# A minibinder against a Gordonia phosphatase family protein

The starting design was a 70-residue minibinder that laid its first helix across a helical face of the target and paired a short strand with an exposed target strand. The target was a protein-tyrosine phosphatase family protein from Gordonia. All structures here were computer models, and every effect on binding was predicted from them rather than measured.

Target sequence: MNHPPRGSLITARMGVKLNDGDISMPMFSEIAEGIWQAGCPQDKLPLPGRFRHVVNLAGVLGFRPDHVLATSTVVDMTDSSTQSMTLVDPLARLVVDLSATGDDVLVHCQAGLNRSGVIVARALMHRGMTADEAITAVRAGRHPKALYNTHFVAWLHENPIDR

Starting design: MSKKKKKQLRIIRALVRPLVQAQGGGLGDLVKIQLLNPTKEDKAAQKIIYKEEKPAYKKEMAKKLGIPVQ

Backbone model:
Amino acid sequence: MNHPPRGSLITARMGVKLNDGDISMPMFSEIAEGIWQAGCPQDKLPLPGRFRHVVNLAGVLGFRPDHVLATSTVVDMTDSSTQSMTLVDPLARLVVDLSATGDDVLVHCQAGLNRSGVIVARALMHRGMTADEAITAVRAGRHPKALYNTHFVAWLHENPIDR
Amino acid sequence: MSKKKKKQLRIIRALVRPLVQAQGGGLGDLVKIQLLNPTKEDKAAQKIIYKEEKPAYKKEMAKKLGIPVQ
């Protein structure tokens, strides 16, 4: 397993320890055109230059870009069954709107599985997917264990987007 | 208006929408959303767009134009 490189590359990999075994995956995954999901296992990791917008869901733990970002969003979400979900739609709409400009948007947390997964899945729902389709897309694009937080998955199913 | 200016205005509007919602719903302390290195023109546009995104303004403009509120 490679350690995160200094001057991080888009092909960098990361590991995550889970209760039912360790997993490995790319650090950065494109889930839909211009919408990227990632983990940030260590603070101040370098960021590939393609990302103009960063949505950091892990509070103060984040990337340190060498390039100039256009926007930065920081949210201290918890990966828990008690996390308030009121912020999910505002952040998901932000991701949709930024990616619609043609820029690459990075949505990350620490592990890159649940917090980033629910925001990306919700963004896909705002683009027209059902909850099932969005969850499937995140798991296919990121890792089968993405969105293992059942509170987040339940919320996506229980809160369809009116059309 | 140039492509670059149109894109910048779209970015600014994308940021402003959650900021207006946060003010109304109390999200502001939980979420920090920033346009980085804004020009004077960007800051001026942000003020205008912030005003335009408020529900009261949207309702007043829809009434004047005879259309549904967005």

Along the binder's first helix, K7 and R10 reached the target's A100, T101 and D103, while I11, A14 and L15 rested against its H53, D97, L98 and T71. Binder residues K32, Q34 and L36 made backbone hydrogen bonds to target residues V74, S72 and A70.

## The end of the strand pairing

The first variant combined R10→D and L36→N, and the predicted effect on binding was strongly unfavorable. Binder R10 had hydrogen-bonded to the backbone of target A100, and binder L36 had nestled against target residues L69 through S72. The variant could not be placed reliably, and the loss could not be assigned to either substitution.

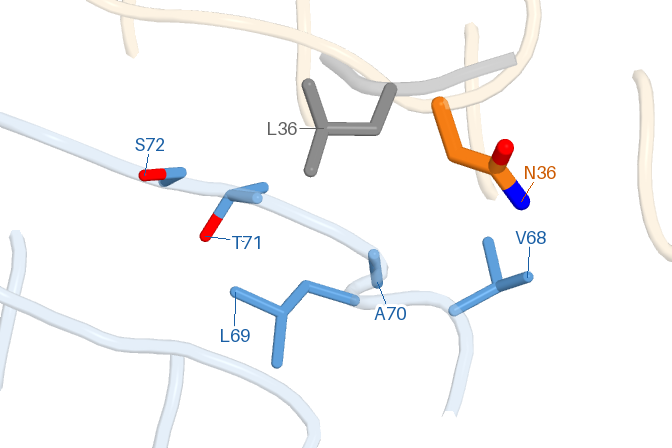
L36→N beside target residues V68 to S72, with the old side chain in gray, the new one in orange and the target in blue. Here and below, any dashes link polar atoms that lie close in one sampled model; the text goes by what most predictions agree on, which may be fewer bonds.

With L36→D alone in place, predicted binding fell sharply. The aspartate kept the backbone hydrogen bond to target A70 and still touched L69, but lost the leucine's packing against A70, T71 and S72. This suggested that the site needed nonpolar bulk, which a short, charged side chain could not supply.

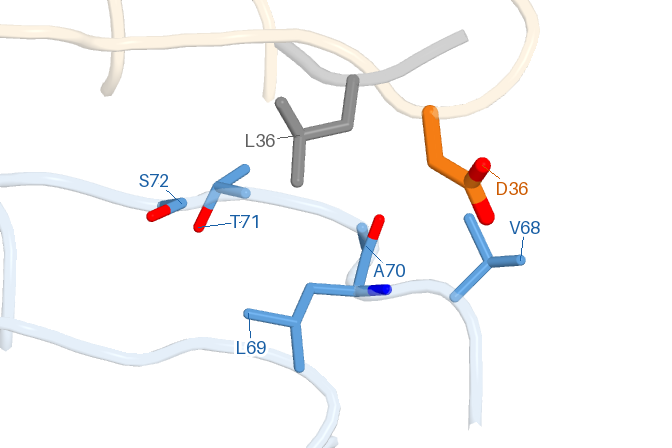
L36→D with target residues V68 to S72.

## Along the first helix

As for G25→R, predicted binding got better. The glycine had made no lasting contact, whereas the arginine lay against target T86 and P90 and hydrogen-bonded to the T86 backbone, despite the like charge of target R93 nearby. Binder P18 also gained contact with target P90 and L94, while binder L27 left P90. The added contacts, or a steadier helix without glycine, may have explained the gain. This variant became the best design so far.

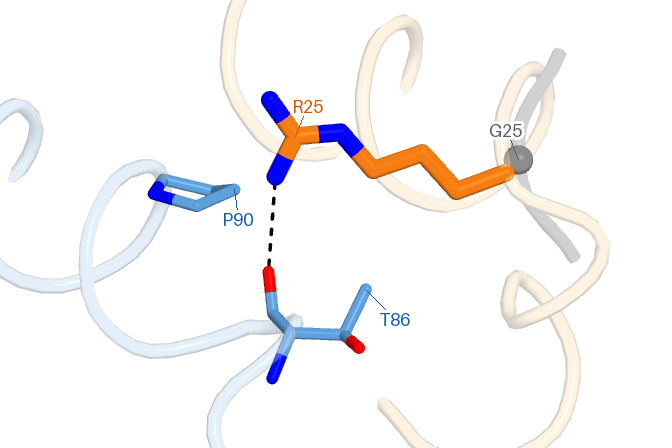
G25→R with target T86 and P90.

A14→V was evaluated next, and the computed verdict was unfavorable. Valine met the same target residues as alanine, D97 and L98, so the contacts did not explain the decline. A branched side chain may have crowded this spot or suited the helix less well.

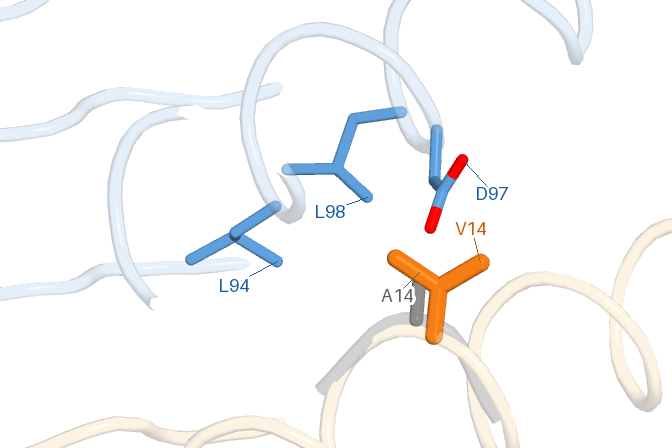
A14→V with target L94, D97 and L98.

With L15→W in place, modelled binding dropped steeply. The leucine had rested on target T71, but the tryptophan lost that contact and only grazed target L94. The large, rigid ring probably could not fit where leucine had.

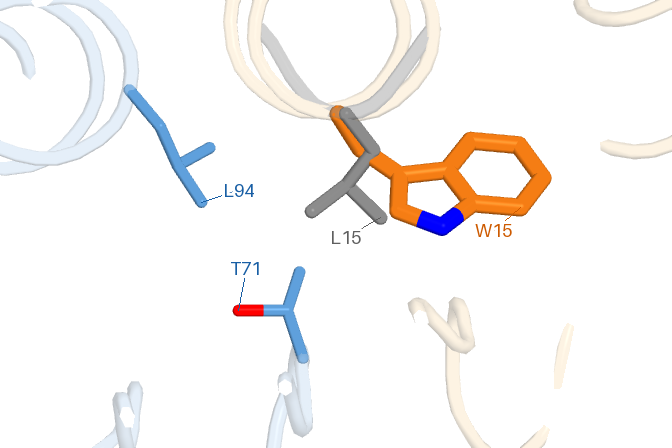
L15→W with target T71 and L94.

When it came to I11→R together with A14→M, predicted binding got much worse. Arginine gave up the isoleucine's contact with target H53, and methionine lay against target T101 instead of D97 and L98. The binder shifted, gaining contacts farther along the helix, including a salt bridge from its R25 to target D97. However, binder K7 lost its hold on target T101 and D103, and binder R10 lost its hydrogen bond. Either substitution could have displaced the helix.

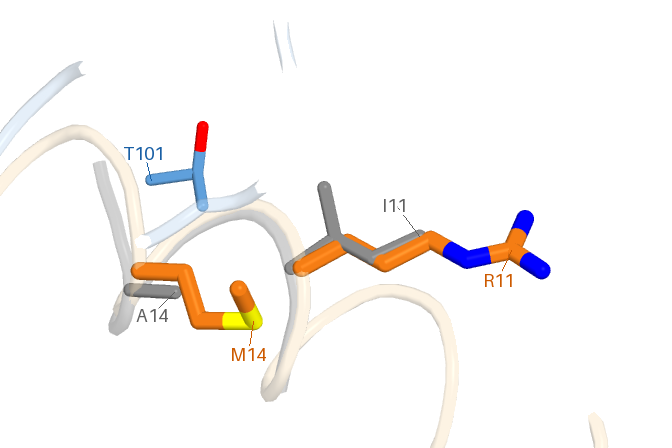
I11→R and A14→M near target T101, with the earlier binder laid onto the new pose.

The prediction for K7→Y with L15→Y was strongly unfavorable. Binder K7 had formed a salt bridge with target D103, and binder L15 had contacted target T71, but the variant had no dependable binding position. Trouble with a ring at position 15 would fit the tryptophan result, although this pair could not establish it.

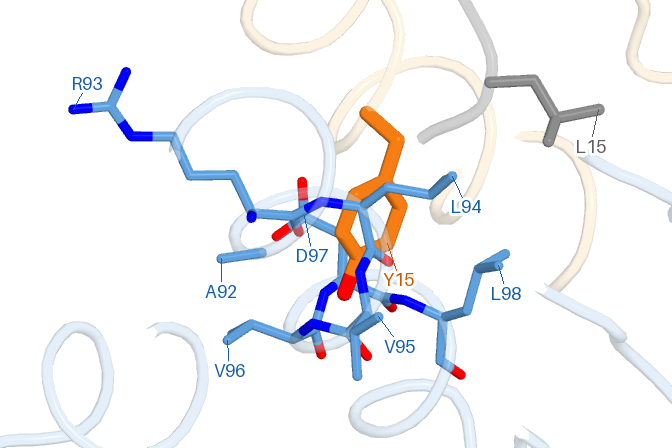
L15→Y overlaid on the earlier design's pose, near target residues A92 to L98.

## The loop and the neighboring helix turns

With L30→F in place, predicted binding stayed about level. Leucine had only brushed target V74, V75, D76 and L87, and phenylalanine brushed the same residues except L87. The position seemed too peripheral for a larger side chain to help, and the substitution was not kept.

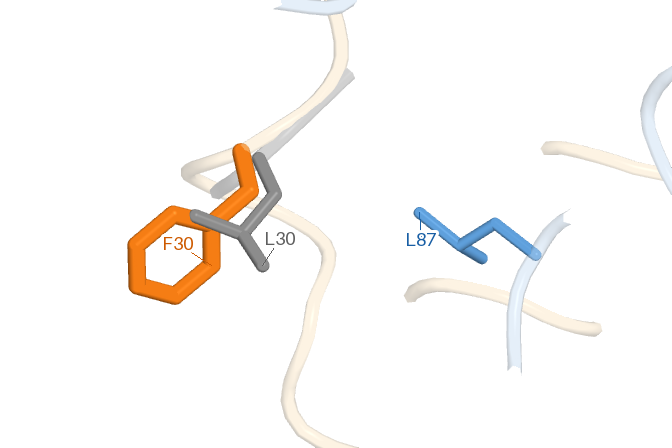
L30→F with target L87.

Turning to P18→A with R25→A, predicted binding improved. A18 kept the proline's contact with target L94 but not P90, and A25 gave up the arginine's hydrogen bond and packing, only skimming target T86. Binder Q21 gained a hydrogen bond to target R93, while binder R17 lost its salt bridge to target D97.

Proline lacks the backbone NH that a helix normally uses, so replacing it may have steadied the helix. Removing the arginine may also have eased repulsion from target R93. Neither substitution could be credited alone, and both were carried forward in the new best design so far.

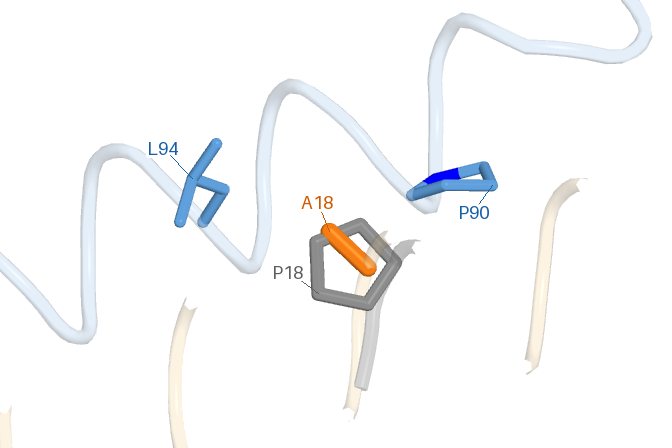
P18→A with target P90 and L94.

The combination of I11→R and A22→E was predicted to be highly unfavorable. Binder I11 had been seated against target H53 and L98, while binder A22 had lightly touched target L87. No convincing placement emerged for the variant. Both substitutions put charge beside nonpolar surface, a plausible cost, but arginine at position 11 was never tested alone.

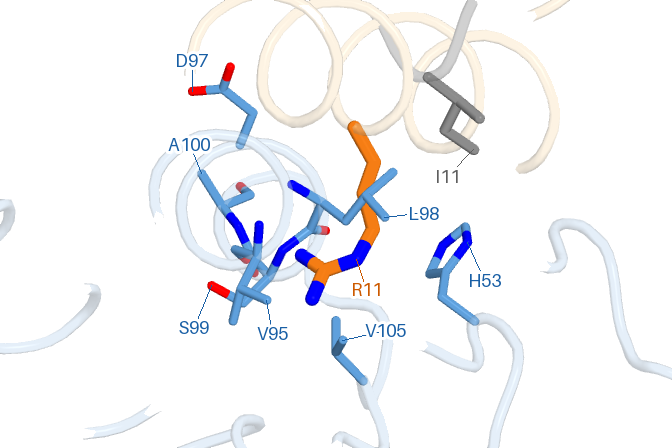
I11→R overlaid on the earlier design's pose, near target H53, D97 and L98.

With Q21→E in place, computed binding held roughly steady. Glutamate kept the contact with target P90 and turned the hydrogen bond to target R93 into a salt bridge. The cost of taking water away from the charges may have offset their attraction. Glutamine was retained.

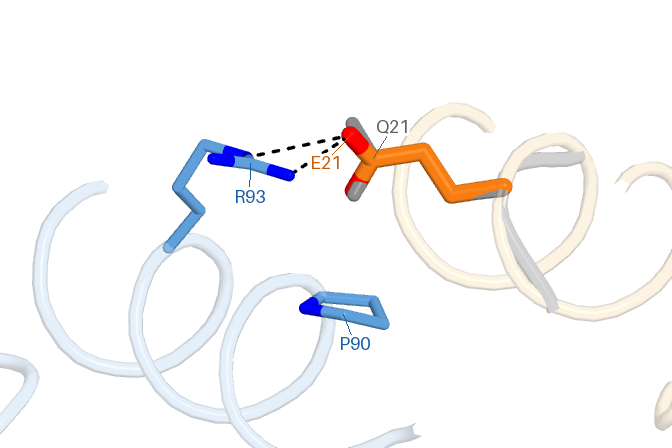
Q21→E with target P90 and R93.

## The two ends of the first helix

In the case of K7→L, predicted binding stayed about where it was. Leucine preserved the contact with target T101 but could not form the salt bridge to target D103, which therefore appeared dispensable. The best design so far kept its lysine.

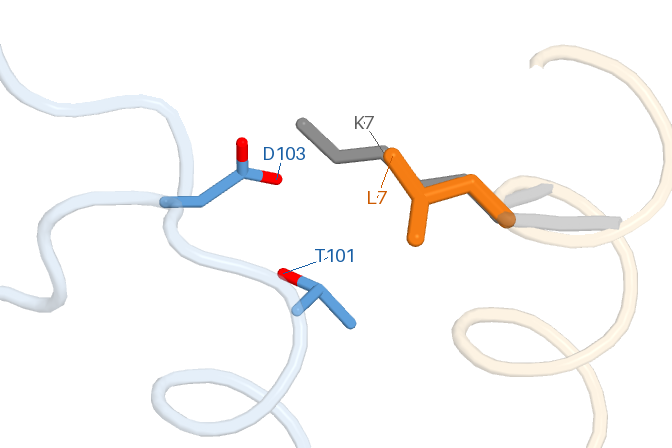
K7→L with target T101 and D103.

A25→G received a strongly unfavorable prediction. The alanine had made only slight contact with target T86, yet the glycine variant could not be positioned with confidence. Lost contact hardly explained this, and glycine's flexibility may instead have loosened the end of the helix. The starting design had adopted a pose with glycine here, so the size of the penalty probably depended on the surrounding sequence.

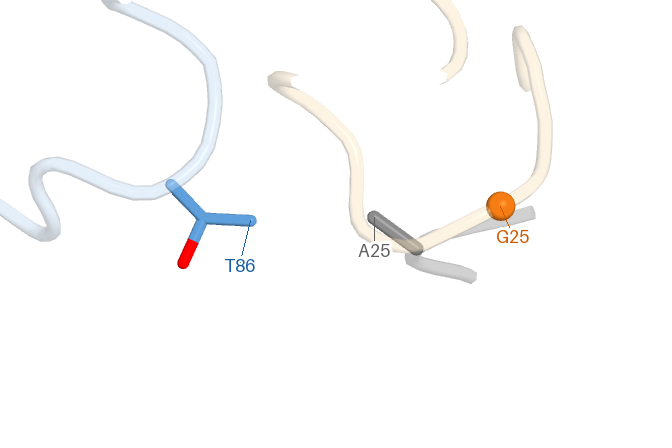
A25→G overlaid on the earlier design's pose, beside target T86.

## The strand and its adjoining contacts

With K32→W in place, predicted binding was essentially unchanged. Both residues made the same backbone hydrogen bond to target V74, a bond that needs no particular side chain. Lysine stayed.

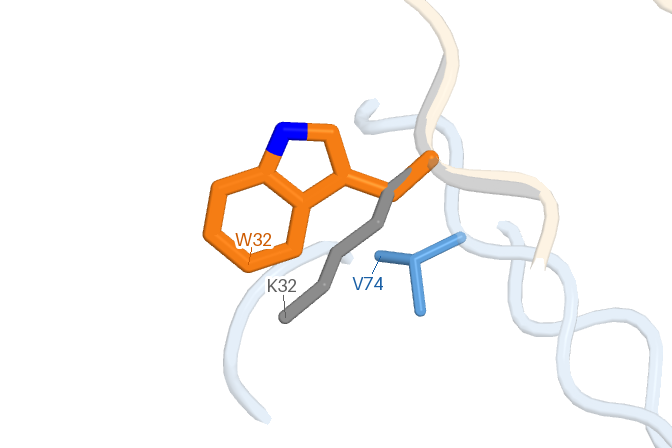
K32→W with target V74.

As for R10→S with V31→L, modelled binding remained about the same. Serine lost the hydrogen bond to target A100 and scarcely reached target T101. Leucine kept the valine's contact with target V75 and traded L87 for T73 and L91, while binder L36 slipped away from target T71 and S72. Gains and losses may have cancelled, or all may have been small. Neither substitution was adopted.

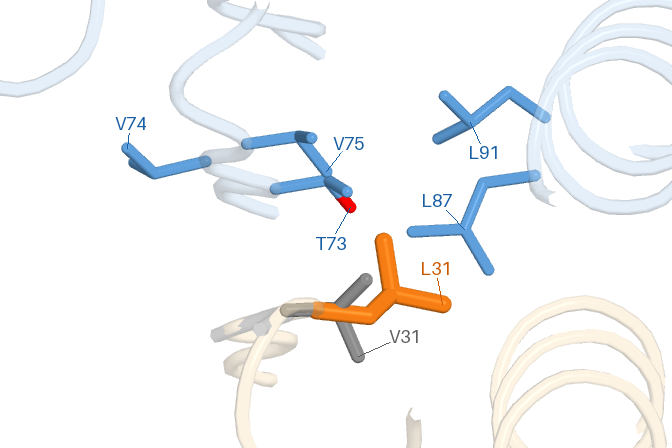
V31→L with target T73, V74, V75, L87 and L91.

L27→S was computed to be roughly neutral. Serine replaced the leucine's packing against target T86 with a hydrogen bond and still touched target L87. The polar contact may have compensated for the lost bulk, and leucine was kept.

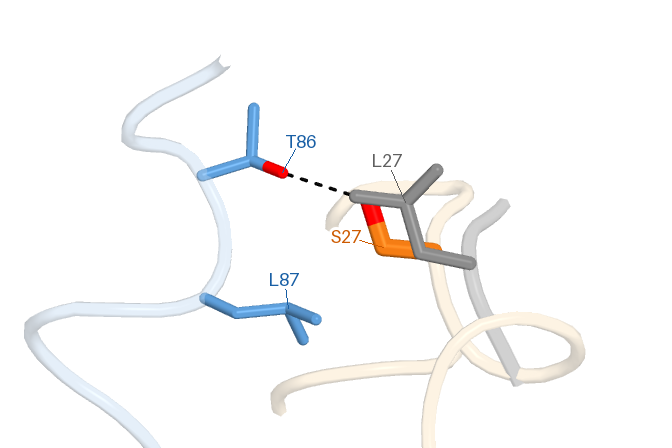
L27→S with target T86 and L87.

## The whole interface

The best design overall was the variant that introduced P18→A and R25→A, which differed from the start by P18→A and G25→A. It had a confidently modelled interface and was predicted to bind far better than the starting design.

Final design: MSKKKKKQLRIIRALVRALVQAQGAGLGDLVKIQLLNPTKEDKAAQKIIYKEEKPAYKKEMAKKLGIPVQ

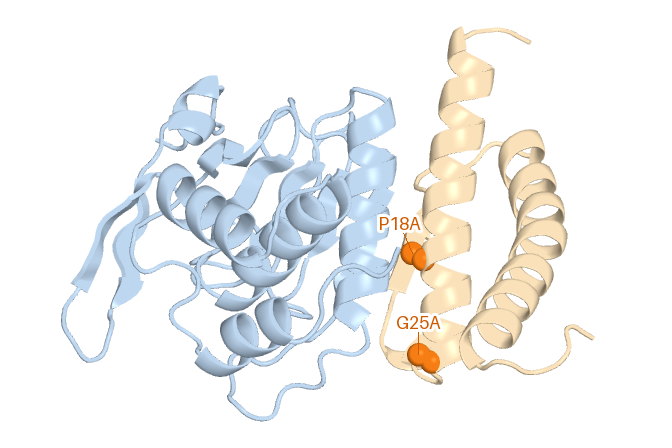
The final complex, with the target in pale blue, the binder in pale orange and the side chains at changed positions 18 and 25 as orange spheres.

Against this target, the predictions favored a closely fitted helix beside a paired strand. On the helix, they favored a small alanine at binder position 14 against target D97 and L98, leucine at 15 against target T71 and, less certainly, isoleucine at 11 against target H53 and L98. Alanines at 18 and 25 were favored as a pair, and either glutamine or glutamate at 21 suited target R93. The pairing relied on the backbone of binder positions 32, 34 and 36, with leucine preferred at 36 to cover target L69 through S72.

Binder positions 7, 27, 30 and 32 tolerated the substitutions tried, as did 10 and 31 when changed together to serine and leucine. The predictions argued against larger side chains at 14, aromatic rings at 15, glycine at 25 and short polar or charged residues at 36, and, on the evidence of paired substitutions only, against arginine at 11.